# Interface substitutions in a minibinder against a gammaproteobacterial nuclease domain-containing protein

The starting design was a 77-residue minibinder that placed an N-terminal strand and its second helix against a nuclease domain-containing protein from Gammaproteobacteria. All structures and binding effects described here were computed, not measured.

Target sequence: MMTARSKKITDSANGQDCTLRLPGICNHDPQTVVFAHIGRRRGIGIKCADYFGVYACDACHSEIDRRTRIMDTEHLEAEKLRALEETQERLFEAGLIQIG

Starting design: MIINVSEILRTLAANQREAAHYRRIVRDLRRELRRSSSGADRRWLRRATRENRTLKRFALGRVRIIRRLLARGAAAA

Co-folded model of the target and the binder:
């Protein structure tokens, strides 16, 4: 069962601006934005912590999942790291994550 | 979500180990590339080297972000 904390983070994406903002790809539509987890492999809990993610519009989400492949991998990974840091700051500022 | 300091430290260590893992892979792939004379092998080795360098950079990026989270926790204490 998904925890209430996990749902709060997922729901926080509704109406947010995409933090990926991939050039030439992002549609800038907050209505399509979801919280997309960032990690190399699913099932490795340490690397795929539930607070590690980005706000992604549907176009950027497709790109990071490589369903579309417009941006080269090295550039995309750099954008993912920037977006990850920016999204973590937003989650912290909103009180959705705290260090205890 | 309240993130326990012990949990953050475990996540930090895991990402540091991942970066070290990819660093070793890149080193080994570069060694193999220097030994290779096959055009097809060299193309594969170059691609693999680039991909593992990217994975190393991503892991190191996560290390940086985790360290910033720790700093925020220390400041809040």
């Amino acid at each position: 069962m998904m925890t209430a904390r996990s749902k709060k983070i997922t729901d926080s994406a509704n109406g947010q601006d995409c933090t990926l903002r991939l050039p030439g790809i992002c549609n800038h539509d907050p209505q399509t934005v979801v919280f997309a987890h960032i990690g190399r492999r699913r099932g490795i809990g340490i690397k795929c912590a539930d607070y590690f993610g980005v706000y992604a519009c549907d176009a950027c989400h497709s790109e990071i999942d490589r369903r579309t492949r417009i941006m080269d991998t090295e550039h995309l990974e750099a954008e993912k790291l920037r977006a990850l840091e920016e999204t973590q700051e937003r989650l912290f500022e909103a009180g959705l994550i705290q260090i205890g | 979500m309240i993130i326990n300091v012990s949990e953050i430290l475990r996540t930090l260590a895991a990402n540091q180990r991942e970066a070290a893992h990819y660093r070793r892979i890149v080193r080994d792939l570069r060694r193999e590339l220097r030994r290779s004379s096959s055009g097809a092998d060299r193309r594969w080795l170059r691609r693999a080297t680039r991909e593992n360098r990217t994975l190393k950079r991503f892991a190191l990026g996560r290390v940086r972000i985790i360290r910033r989270l720790l700093a925020r926790g220390a400041a809040a204490a």

Binder M1 and I3 formed backbone hydrogen bonds with target L96, Q98 and G100, and both rested against target Y51. Binder helix 2 covered target F52, L81, L84 and F92 and formed salt bridges with target E74 and E85. Each variant was made from, and compared with, the best design so far, termed the template. All substitutions were in the binder.

## Helix 2 and the arginine-rich loop

R72I replaced a helix 2 arginine that lay against target F92. With this substitution applied, predicted binding stayed about level, and the template was kept. Isoleucine also met F92, suggesting that either side chain supplied enough aliphatic surface for the ring.

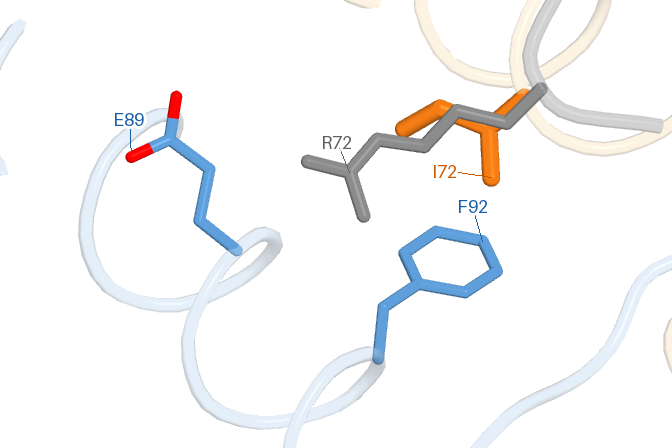
R72I near target E89 and F92, with the old side chain in gray, the new one in orange and target residues in blue. Dashes in these pictures mark polar contacts in a single prediction; the text follows the consensus of the predictions, so the two can differ.

L55D replaced a helix 2 leucine that only grazed target R40. The effect on predicted binding was an improvement, and this variant became the template. D55 formed salt bridges with target R41 and R42, so charge complementarity with this loop probably explained the gain. Elsewhere, binder E18 settled against target R40, while binder I8 loosened from target I99.

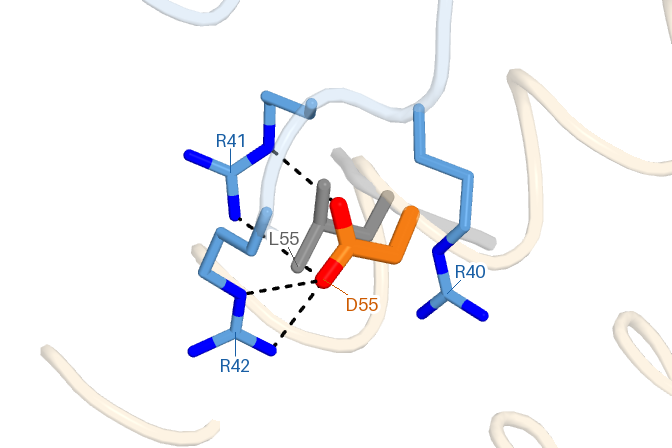
L55D beside target R40, R41 and R42.

R57N shortened a helix 2 residue that, in this template, made only marginal contact with target E74 and L81. Following the substitution, the binder was predicted to bind about as tightly as the template, which was retained. N57 merely brushed L81, and there had apparently been little interaction to lose.

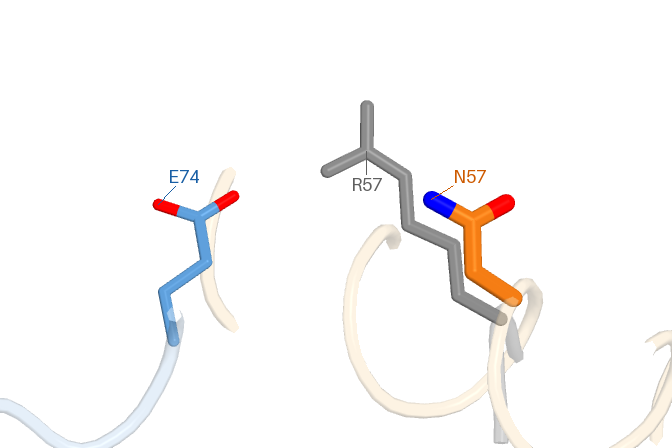
R57N with target E74.

E18W and I65H together replaced a helix 1 glutamate paired with target R40 and a helix 2 isoleucine seated on target L84 and E85. When both were applied, predicted binding fell steeply, and neither was kept. No reliable binding arrangement emerged. Loss of the salt bridge or a polar ring on a greasy patch could have been responsible, but the two were not separated.

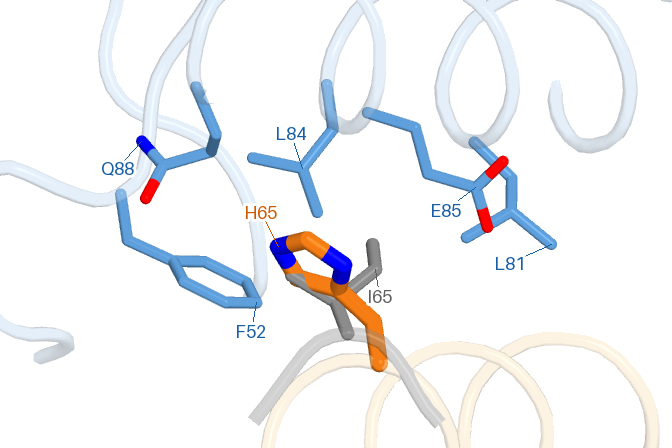
I65H among target F52, L81, L84, E85 and Q88.

## The strand pairing and the surface around target Y51

E7F and L69W changed a helix 1 glutamate with no persistent target contact and a helix 2 leucine touching target Y51. Their joint effect on predicted binding was a large reduction, and the template stood. F7 skimmed Y51, while W69 reached target Y51, F52, Q88, F92 and I99. Binder E18 and R68 lost packing against target R40 and E85, respectively. The added bulk may have disturbed the fit, although neither substitution could be singled out.

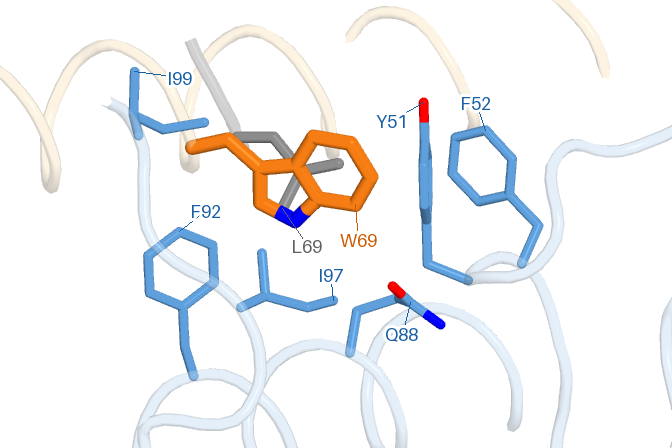
L69W among target Y51, F52, Q88, F92, I97 and I99.

I3T altered the strand residue that nestled against target Y51, I97 and I99 and shared backbone hydrogen bonds with Q98 and G100. After this change, the binder was expected to bind far less tightly, and the variant was dropped. It could not be placed on the target with confidence. The smaller, more polar threonine probably gave the strand too little hydrophobic support.

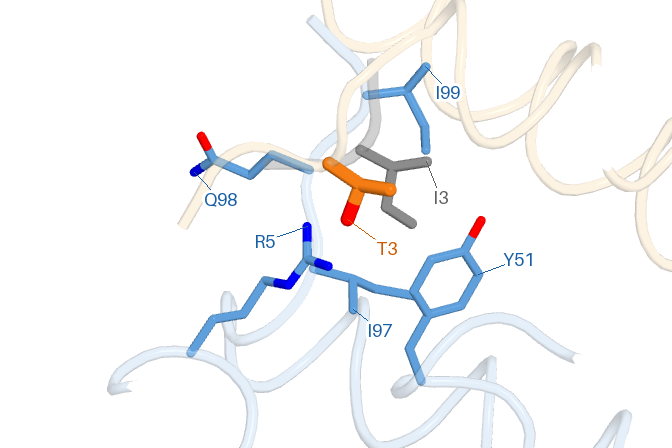
I3T with target R5, Y51, I97, Q98 and I99.

E7Y changed only the helix 1 glutamate that lacked a steady partner. With tyrosine there, predicted binding dropped sharply, and the template was unchanged. The complex had no dependable geometry. Position 7 was therefore sensitive in its own right, for reasons the contacts did not reveal.

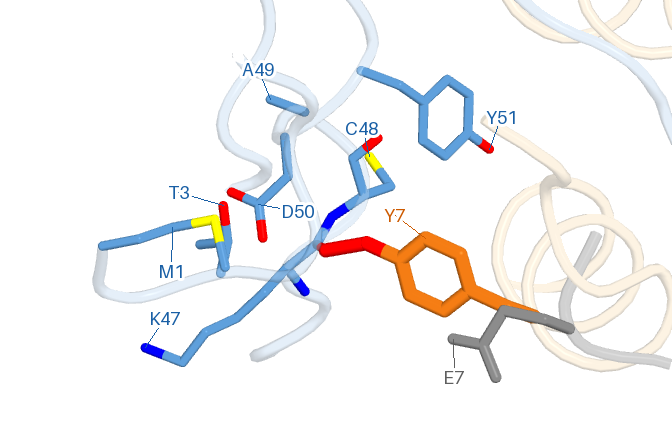
E7Y near target K47, C48, A49, D50 and Y51.

E7R and R53A reversed the charge at that position and removed a helix 2 salt bridge to target E74. The computed effect was a large reduction in binding, and the pair was discarded. R7 paired with target D50, but A53 had no lasting contact. Binder I8 and F58 gained packing, while binder T54 left target E77 and binder R64 lost its bridge to target E85. The lost bridges, the removal of E7, or both may have outweighed the gains.

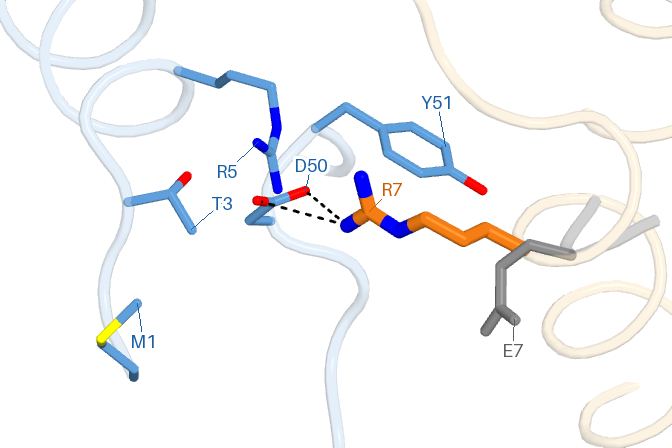
E7R near target M1, T3, R5, D50 and Y51.

M1W enlarged the first strand residue, which touched target I9, D50 and Y51. Following this substitution, the binder was predicted to bind less tightly, so methionine stayed. W1 kept those contacts and the backbone hydrogen bonds and added target R5, S6 and I97. However, binder R68 and L69 lost packing against target E85 and Y51, respectively, suggesting that the indole was accommodated at the expense of helix 2.

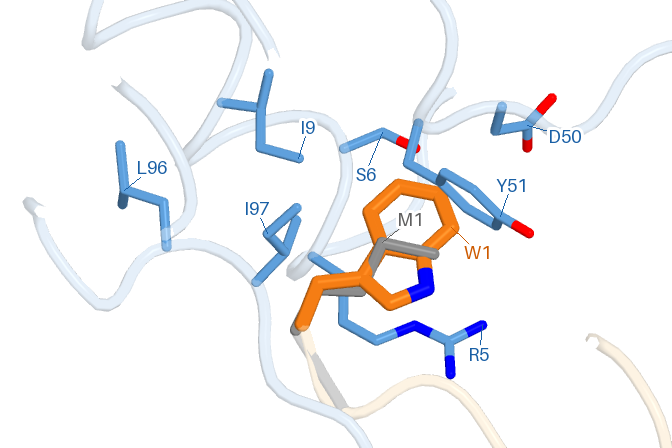
M1W among target R5, S6, I9, D50, Y51, L96 and I97.

L69Y replaced the leucine lying against target Y51. When it was applied, predicted binding went down, and leucine was retained. Y69 contacted target Y51, I97 and I99 and hydrogen-bonded to Q88. Although binder I8 and I65 gained contacts, binder I3 lost target I99 and binder R68 lost its salt bridge to target E85. Like tryptophan, tyrosine may have crowded the junction of helix and strand.

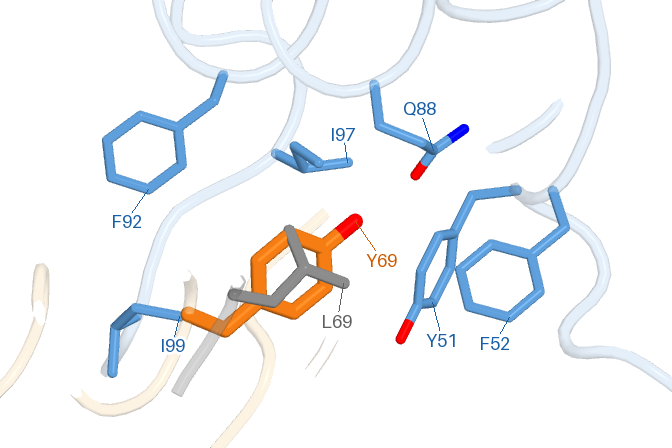
L69Y among target Y51, F52, Q88, F92, I97 and I99.

## Both helices against the target loops

R62D and I66F changed two helix 2 residues, an arginine hydrogen-bonded to the backbone of target I38 and G39 and an isoleucine resting on target F52. Their effect on predicted binding was roughly neutral, and they were not carried forward. D62 formed salt bridges with target R40 and R41, and F66 met target I46 and F52. The binder also shifted, gaining some contacts but losing others, including the bridge from its E18 to target R40. These changes may have offset one another.

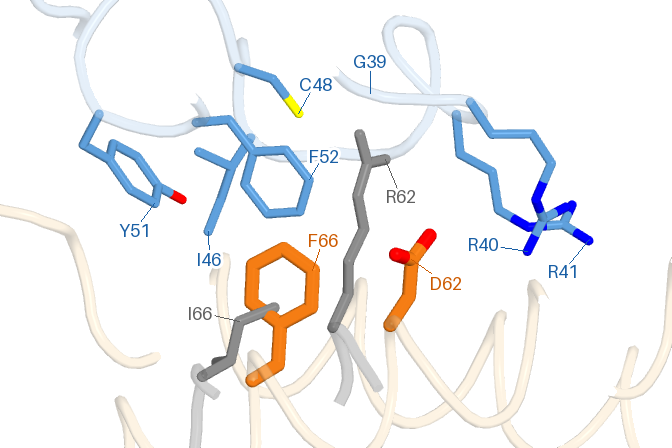
R62D and I66F with target G39, R40, R41, I46 and F52.

I8L exchanged isomers at a helix 1 position that scarcely reached target Y51 and I99. Afterward, the binder was predicted to bind far more tightly, and this variant became the template. L8 packed against both residues, binder E7 gained a hydrogen bond to Y51, and binder L69 reached I99. Binder V5 lost a backbone hydrogen bond to target G100, and binder R68 lost packing on target E85. Leucine branches farther from the backbone and favors helices, and either property may have improved the fit.

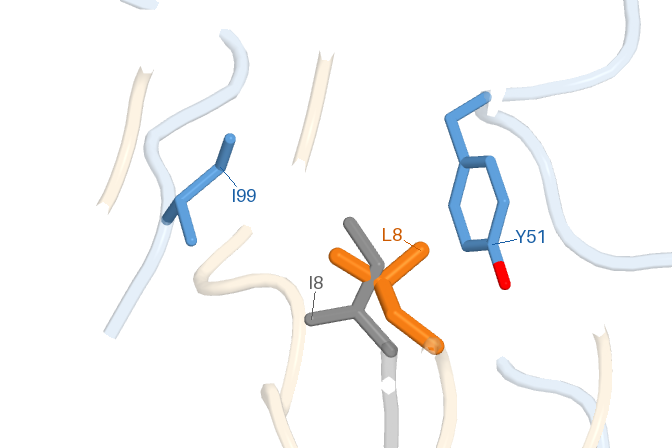
I8L beside target Y51 and I99.

E18D and R62L shortened the acid paired with target R40 and replaced an arginine that now lay against target F52. With both applied, predicted binding went up, and the variant became the template. D18 kept the salt bridge and also packed against R40, L62 contacted target R40 and L81, and binder F58 gained contact with R40. Closer packing around that arginine plausibly helped, but the contribution of each substitution was not isolated.

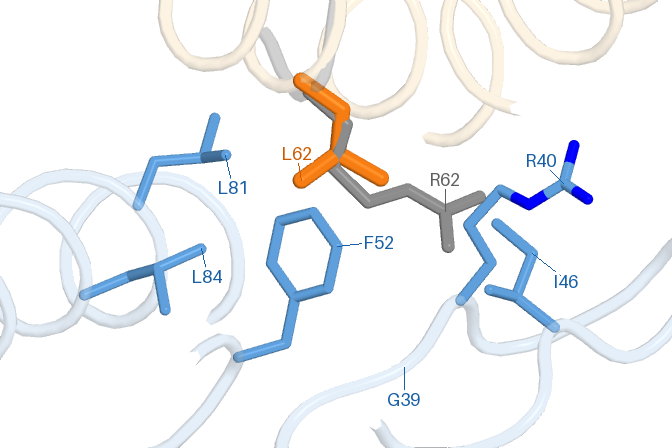
R62L among target G39, R40, I46, F52, L81 and L84.

## The acidic target helix and the strand edge

F58E replaced a helix 2 ring that sat against target R40, E77 and L81. The effect on modelled binding was a large reduction, and phenylalanine was kept. E58 lay close to the similarly charged E77, binder D55 lost its bridge to target R41, and binder L62 parted from R40. Repulsion and lost hydrophobic packing probably both contributed.

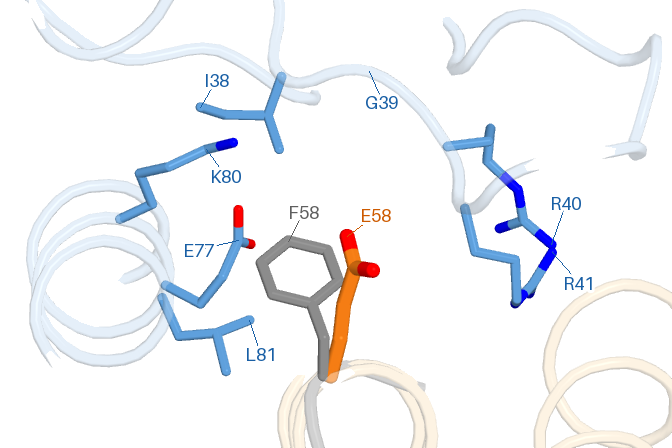
F58E near target R40, R41, E77, K80 and L81.

I3Y put an aromatic ring at the strand position touching target Y51, I97 and I99. Following this change, the binder was expected to bind about as tightly as the template, which remained in place. Y3 preserved those contacts and the backbone pairing, and binder V5 regained its hydrogen bond to target G100. Together with I3T, this suggested that the site needed ample nonpolar surface more than one particular shape.

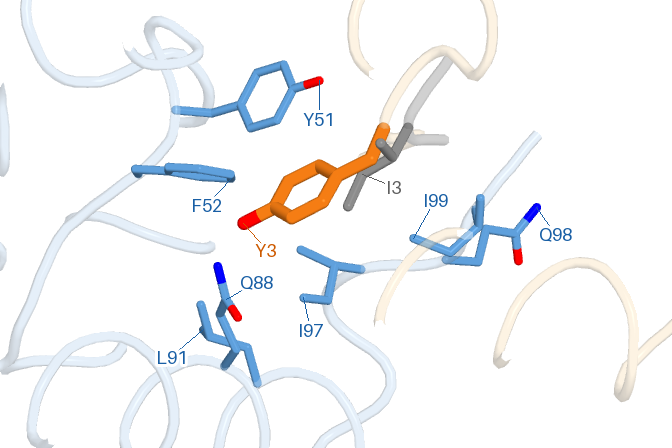
I3Y among target Y51, F52, Q88, L91, I97, Q98 and I99.

R57K replaced an arginine that, in this template, formed a salt bridge with target E74. When lysine was introduced, predicted binding stayed essentially flat, and the template was kept. K57 made the same bridge, so either cation appeared to serve.

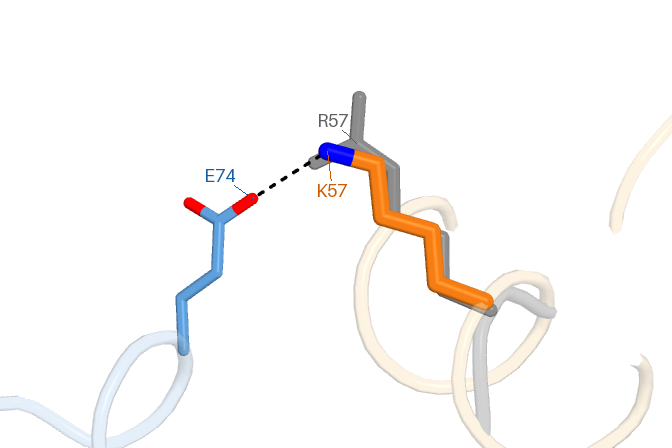
R57K with target E74.

## The complete interface

The best design carried L55D, I8L, E18D and R62L. Its predicted binding was far better than that of the starting design, and its interface was modelled with confidence.

Final design: MIINVSELLRTLAANQRDAAHYRRIVRDLRRELRRSSSGADRRWLRRATRENRTDKRFALGLVRIIRRLLARGAAAA

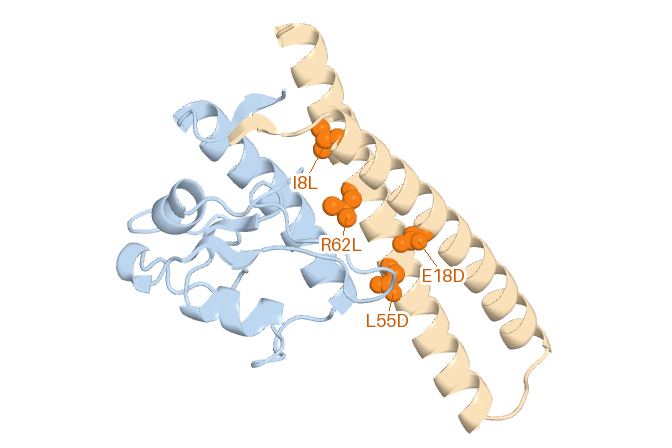
The final complex, with the target in pale blue, the binder in pale orange and side chains that differ from the start as orange spheres.

The predictions favored a binder strand paired with the target's C-terminal strand, with methionine at position 1 and isoleucine or tyrosine at 3. Leucines at binder positions 8 and 69 completed the cluster around target Y51 and I99. Binder F58, L62, I65 and I66 supplied nonpolar cover for target F52, L81 and L84. Aspartates at binder positions 18 and 55 matched the target's R40–R42 loop, while basic residues on helix 2 faced target E74 and E85. Positions 57 and 72 tolerated the substitutions tried.

The predictions disfavored a small polar residue at binder position 3, large aromatics at 1 or 69, and an acid at 58. They also argued for keeping binder E7, since every variant that replaced it fared far worse, and against combining W18 with H65. Extra contacts from a bulkier side chain were, by themselves, a poor guide to predicted binding.